Target, the head-to-tail stopper from Phycicoccus (possibly one domain of it): MIGEAIAAALPLMREQAASLRTDTCTIERQSSKWDAENRKTAAVWTPIHTDVPCHVEDSPGTSRSLATDERVTPGTPLVAVDWTFTDIQPDDRVTVPGHDPMWVTSAAHDDATHPVETLIQCRRTR

Starting binder, a 66-residue minibinder: QRYVLEALKMLKDLFKKAAGGKDVKNMSDDEIKEVVTKLFKEYGVDFSPIHSFRTKIFLFRAVMKL

A model of the two together, with the target as the first chain:
């Protein structure tokens, strides 16, 4: 019964999640390139996704866990994107206008059976 | 498919009952958390197929918009 209601509601749940995506992000991946001019290895950031609709939950000091943990680690923002983004990896860089840069700690669907969105756990330290 | 519509209506009625007459259009995420918790504790509705509370909020908002 409840599983049937969830499956039927899934398209509407995805619409509700999309309605919150008032920001956009660019997701970049690092590679290393030899810089012969300076004789060193330099980081090269390549965009893997651009102009991605997203929702940012960046709530230092206001984030509360459903597990009743009232202590919040600053610099652990959440970036939510459409469930079809499945290739985001740890250490990717996430840039959102109006926010400091973020780096991916993990990215996964919100639910294995009924994915509504991809949740990107981030950190503010490289 | 007919059973799907009945399941949605049943869920909507349960959400309404647990919300206790609050204006569902303006409910905060914390208020929806209370409704979902109440449904589990008082009416025995098990939302365990959805593991994330964020996803349960989307379920609530989606169903109540119908």
């Amino acid at each position: 019964m409840i599983g049937e209601a969830i499956a039927a509601a899934l398209p509407l749940m995805r619409e509700q999640a999309a309605s919150l995506r008032t920001d956009t992000c660019t997701i970049e991946r690092q590679s290393s390139k030899w810089d012969a001019e300076n004789r060193k290895t330099a980081a090269v950031w390549t965009p893997i996704h651009t102009d991605v609709p997203c929702h940012v939950e960046d709530s230092p000091g206001t984030s509360r866990s459903l597990a009743t943990d009232e202590r919040v680690t600053p610099g652990t923002p959440l970036v939510a994107v459409d469930w079809t983004f499945t290739d985001i990896q740890p250490d990717d860089r996430v840039t959102v206008p109006g926010h400091d840069p973020m780096w991916v700690t993990s990215a996964a669907h919100d639910d294995a059976t009924h994915p509504v969105e991809t949740l990107i756990q981030c950190r503010r330290t490289r | 498919q007919r059973y799907v519509l009945e399941a949605l209506k049943m869920l909507k009625d349960l959400f309404k009952k647990a919300a206790g007459g609050k204006d569902v259009k303006n409910m905060s995420d914390d208020e929806i958390k209370e409704v979902v918790t109440k449904l589990f504790k008082e009416y025995g509705v098990d939302f365990s197929p959805i593991h994330s509370f964020r996803t349960k909020i989307f379920l609530f908002r989606a169903v109540m918009k119908l």

The target's site combined a largely nonpolar helical surface, including Ile2, Ala5, Ile6, Leu12 and Met13, with an acidic patch containing Glu57, Asp110 and Glu117. The starting binder met it through its first and third helices and the loop preceding the third. All structures and outcomes here were computed predictions, not laboratory measurements.

## Variant 1: positions 47, 53, 59

Methionine stood in place of Phe47, aspartate of Phe53 and valine of Leu59. Phe47 had touched the target's Ile2, Phe53 had grazed its Leu66, and Leu59 had met its Ile6 and Met13. This variant was predicted to underperform the baseline, still the starting binder. No reliable pose emerged, though lost nonpolar bulk may have mattered.

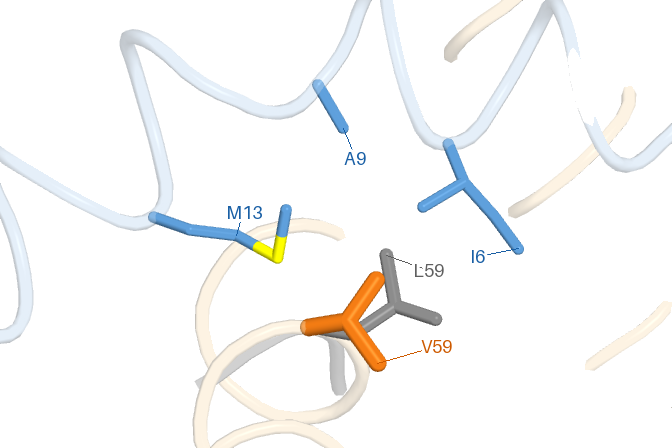
Valine in place of Leu59 near the target's Ile6, Ala9 and Met13, with the old side chain gray, the new orange and target residues blue. Dashes in these pictures mark polar contacts in a single prediction; the text follows the consensus of the predictions, so the two can differ.

## Variant 2: positions 58, 66

Tyrosine replaced Phe58, which lay against the target's Met13, Gln16, Ala17, Leu20 and Glu117; proline replaced Leu66, which touched its Leu12. Predicted binding improved, making this the baseline. Pro66 made no lasting contact, while Tyr58 kept most of the ring's packing and hydrogen-bonded to the target's Glu117. A hydroxyl plausibly suited this boundary between nonpolar and acidic surfaces.

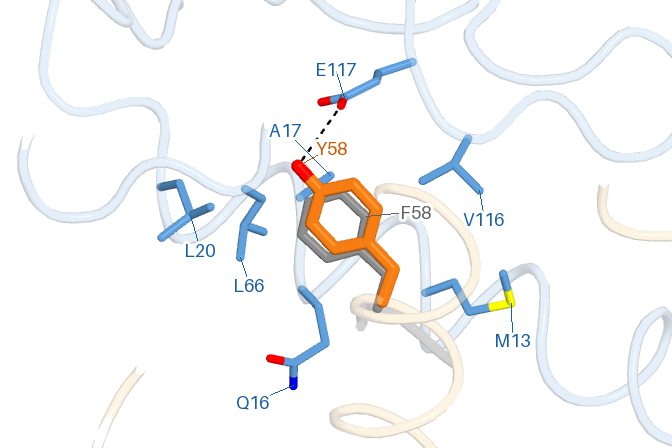
Tyrosine in place of Phe58, with the target's Met13, Gln16 and Glu117.

## Variant 3: positions 16, 51

Isoleucine replaced Lys16, which had no regular partner, and lysine replaced His51, which made a backbone hydrogen bond to the target's Asp111. The variant was expected to bind about as well as the baseline and was set aside. Ile16 stayed uninvolved and Lys51 kept the bond, which presumably did not depend on the side chain.

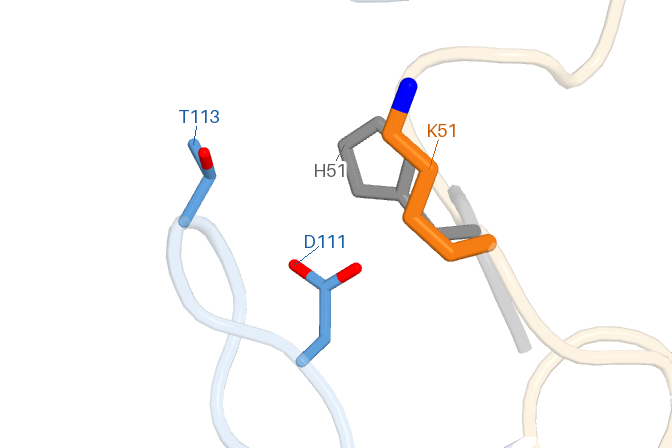
Lysine in place of His51, with the target's Asp111 and Thr113.

## Variant 4: positions 57, 59

Leucine replaced Ile57, which brushed the target's Leu66, and glutamine replaced Leu59, which covered its Ile6 and Met13. In the prediction, the variant fell far below the baseline. It had no dependable pose; a polar amide on that greasy patch was the likelier cause.

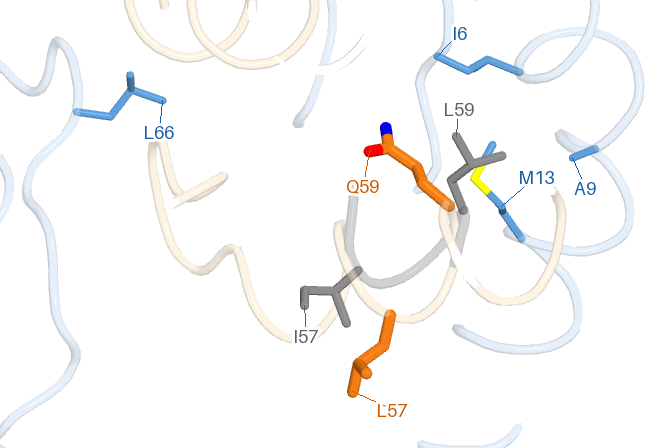
Glutamine and leucine in place of Leu59 and Ile57, with the target's Ile6, Met13 and Leu66.

## Variant 5: positions 4, 53, 57

Threonine replaced Val4, glutamate Phe53 and valine Ile57, which had touched the target's Ala8, Thr68 and, faintly, Leu66, respectively. The modelled complex formed about as readily, and the baseline stayed. Thr4 kept its contact while the other two lost theirs, suggesting that those were peripheral.

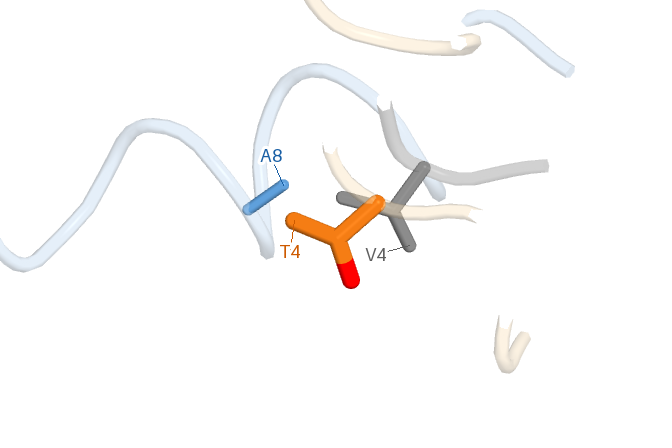
Threonine in place of Val4, with the target's Ala8.

## Variant 6: positions 49, 55, 59

Glutamate replaced Pro49, asparagine Thr55 and phenylalanine Leu59. Pro49 had touched the target's Ile6, Thr55 had hydrogen-bonded to its Asp110, and Leu59 had covered its Ile6 and Met13. Computed binding held, leaving the baseline unchanged. Glu49 bonded to the backbone of the target's Gly3, Asn55 preserved the Asp110 bond, and Phe59 added the target's Ala9 to leucine's contacts. Position 59 apparently accepted another large hydrophobe.

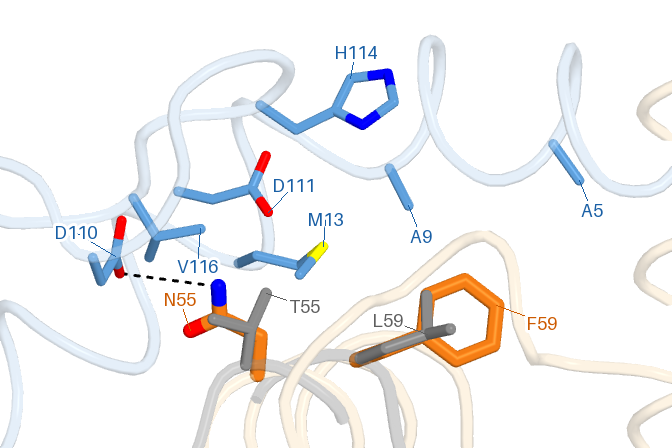
Asparagine and phenylalanine in place of Thr55 and Leu59, with the target's Ala9, Met13 and Asp110.

## Variant 7: positions 29, 62

Tyrosine stood in place of both Asp29, which skimmed the target's Arg64, and Ala62, which nestled against its Leu12 and Met13. This variant was predicted to bind far less well than the baseline. Tyr29 reached the target's Leu66 and Asp69, while Tyr62 traded its Met13 for Ala9. The ring may have been too large for alanine's niche.

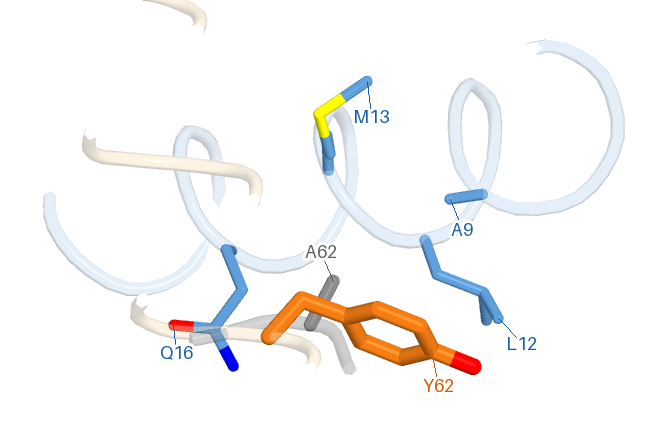
Tyrosine in place of Ala62, with the target's Ala9, Leu12 and Met13.

## Variant 8: positions 11, 59, 62

Isoleucine replaced Leu11, lysine Leu59 and glycine Ala62. The old residues had touched the target's Ala5, its Ile6 and Met13, and its Leu12 and Met13, respectively. Predicted binding worsened sharply, with no trustworthy pose. Burying a charge is costly and glycine destabilizes helices, so either could have contributed.

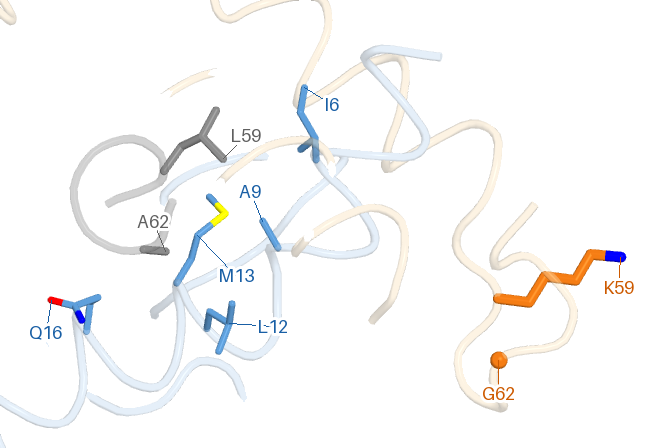
Lysine and glycine in place of Leu59 and Ala62, overlaid on the earlier design's pose, with the target's Ile6, Leu12 and Met13.

## Variant 9: positions 49, 53, 58

Aspartate replaced Pro49, tyrosine Phe53 and tryptophan Tyr58, which had met the target's Ile6, Thr68 and the surface around Met13 and Glu117, respectively. The variant was expected to bind more weakly than the baseline. Trp58 still hydrogen-bonded to the target's Glu117, but Asp49 made only glancing contacts and Tyr53 no lasting ones. Looser packing may have been responsible.

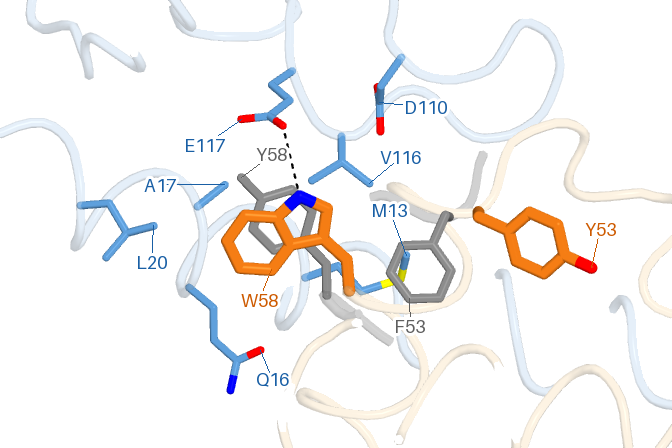
Tryptophan and tyrosine in place of Tyr58 and Phe53, with the target's Met13, Leu20 and Glu117.

## Variant 10: position 7

Lysine stood in place of Ala7, which touched the target's Ala5. The variant outperformed the baseline in the prediction and succeeded it. Lys7 formed a salt bridge with the target's Glu4 and lay along its Ala5 and Ala8; the binder's Tyr3 also bonded to that glutamate. This lone replacement probably worked by pairing a charged tip with a nonpolar stem.

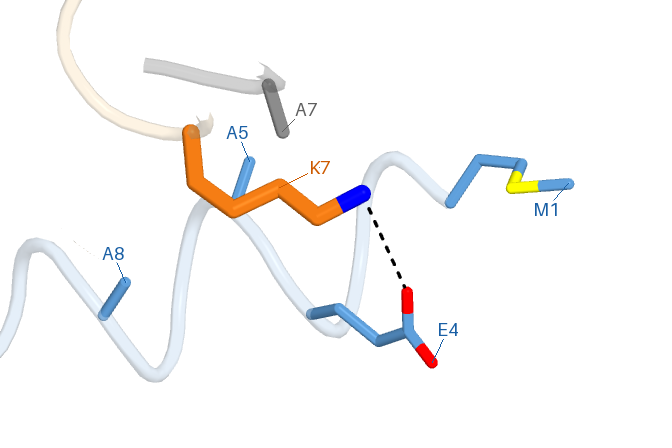
Lysine in place of Ala7, with the target's Glu4, Ala5 and Ala8.

## Variant 11: positions 47, 61

Serine replaced Phe47, which rested on the target's Ile2, and phenylalanine replaced Arg61, which rested on its Gln16. The modelled complex formed far less readily. Phe61 kept its contact, but Ser47 and the binder's Val45 both left the target's Ile2, hinting that this nonpolar cluster mattered.

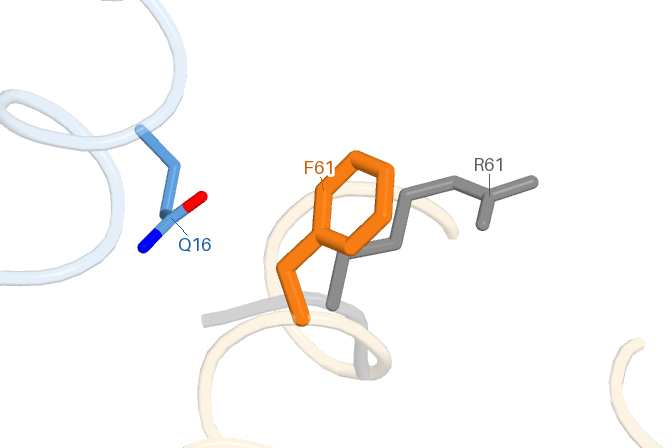
Phenylalanine in place of Arg61, with the target's Gln16.

## Variant 12: positions 49, 55

Glutamate replaced Pro49, which touched the target's Ile6 and made a backbone bond to its His114; valine replaced Thr55, hydrogen-bonded to its Asp110. Computed binding improved, and both entered the baseline. Glu49 bonded to the target's His114 and Gly3 backbone, while Val55 packed against its Asp110, Asp111 and Val116. Since Glu49 had brought no net gain in variant 6, valine's packing may have made the difference, though other residues differed too.

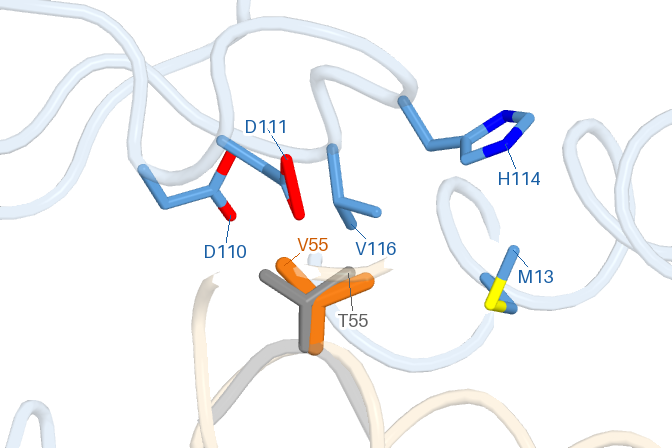
Valine in place of Thr55, with the target's Asp110, Asp111 and Val116.

## Variant 13: positions 11, 33, 53

Methionine replaced Leu11, which touched the target's Ala5; arginine and valine replaced Lys33 and Phe53, both without regular partners. The variant was predicted to fall far short of the baseline. Met11 kept its contact and Val53 made none, but Arg33 approached the target's Arg64, a possible source of repulsion.

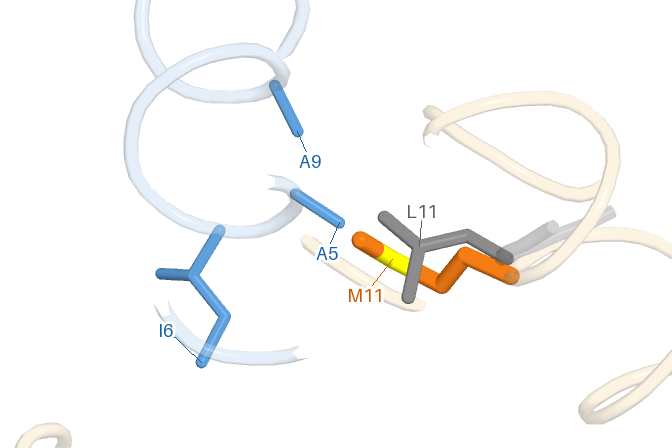
Methionine in place of Leu11, with the target's Ala5, Ile6 and Ala9.

## Variant 14: positions 55, 62

Alanine replaced Val55, which met the target's Asp110, Asp111 and Val116, and glycine replaced Ala62, which met its Leu12 and Met13. Predicted binding worsened. Both smaller residues only grazed the target, and several binder loop contacts disappeared, suggesting an underfilled interface.

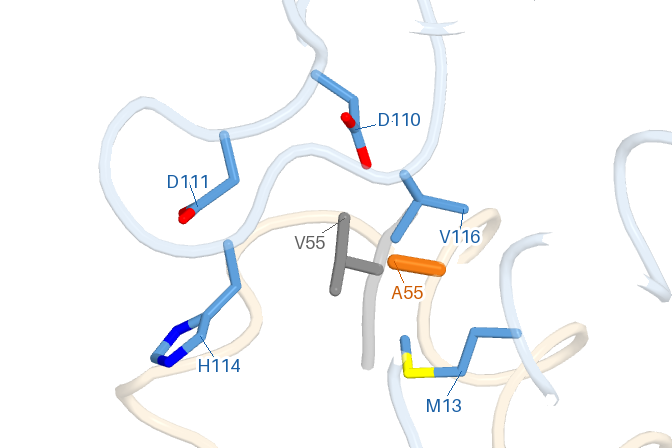
Alanine in place of Val55, with the target's Met13, Asp110 and Val116.

## Variant 15: positions 29, 47, 65

Glutamine replaced Asp29, methionine Phe47 and glycine Lys65. Phe47 had rested on the target's Ile2, while the others had brushed its Ser65 and Gln16, respectively. The variant was expected to bind much more weakly than the baseline. Gln29 remained marginal, and Met47 and Gly65 lost contact. Removing the ring at 47 was again a plausible cause.

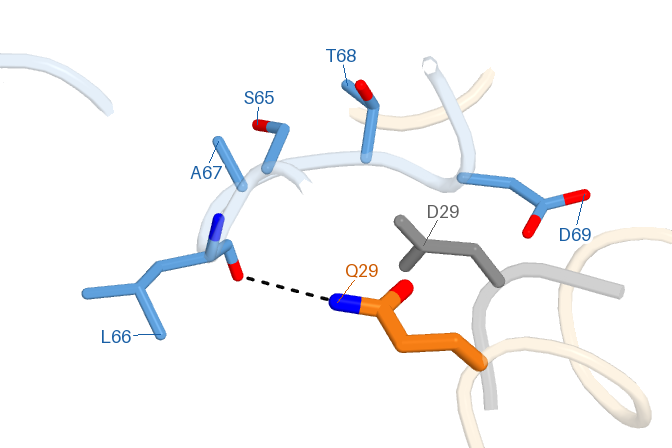
Glutamine in place of Asp29, with the target's Ser65 and Leu66.

## Variant 16: positions 7, 10

Isoleucine stood in place of both Lys7, salt-bridged to the target's Glu4, and Met10, which skimmed its Met1, Ile2 and Ala5. The prediction ranked this variant far below the baseline. Ile7 touched the target's Glu4 and Ala5, and Ile10 its Met1, but packing apparently could not make up for the lost charge pair.

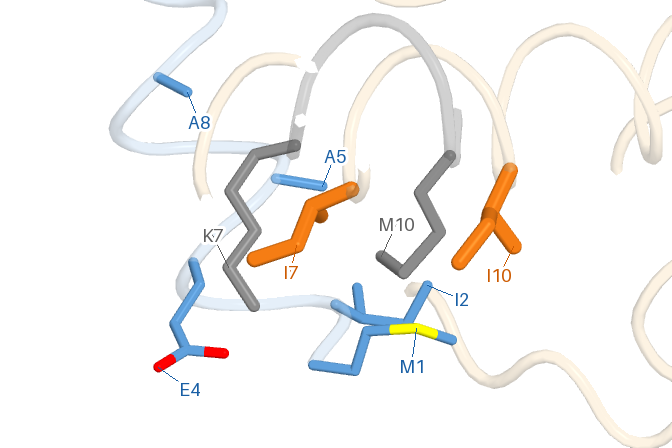
Isoleucine in place of Lys7 and Met10, with the target's Met1, Glu4 and Ala5.

## Variant 17: positions 30, 51, 53

Lysine replaced both Asp30 and His51, and aspartate replaced Phe53. Of these, only His51 had held the target, through a backbone bond to its Asp111. The modelled complex formed more readily, and the variant became the baseline. Lys51 kept that bond, Asp53 grazed the target's Thr68, and Lys30 had no lasting partner. These contacts did not explain the gain.

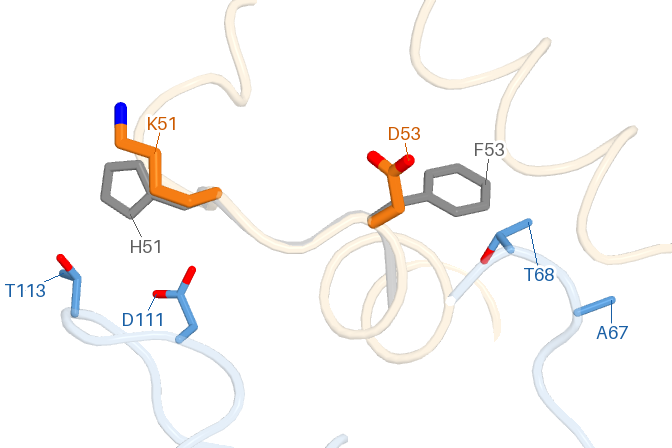
Lysine and aspartate in place of His51 and Phe53, with the target's Thr68 and Asp111.

## What the predictions favored

Variant 17 was the best overall, with a confidently modelled interface and far better predicted binding than the start. It carried Lys7, Lys30, Glu49, Lys51, Asp53, Val55, Tyr58 and Pro66.

Final binder: QRYVLEKLKMLKDLFKKAAGGKDVKNMSDKEIKEVVTKLFKEYGVDFSEIKSDRVKIYLFRAVMKP

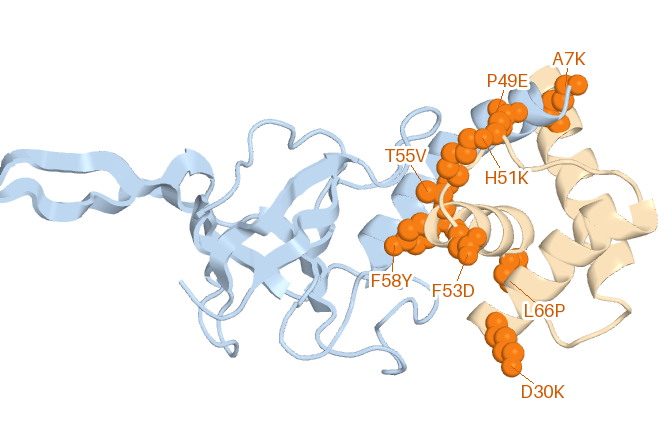
The final complex, with the target pale blue, the binder pale orange and side chains that differ from the start as orange spheres.

On the target's nonpolar surface, the predictions favored phenylalanine at binder position 47 against Ile2, leucine or phenylalanine at 59 against Met13, and alanine at 62 against Leu12. Around it, they favored lysine at 7 for the target's Glu4, tyrosine at 58 for its Glu117, glutamate at 49 for its His114, and valine at 55 beside its Val116. The binder's Arg54, never varied, salt-bridged the target's Glu57 and Glu117, while position 53 needed no aromatic ring.

The predictions argued against small or polar residues at binder position 59, glycine or a bulky ring at 62, shrinking Val55, and removing Phe47 or the charge at 7. Because those replacements always came with others, each warning remained an inference.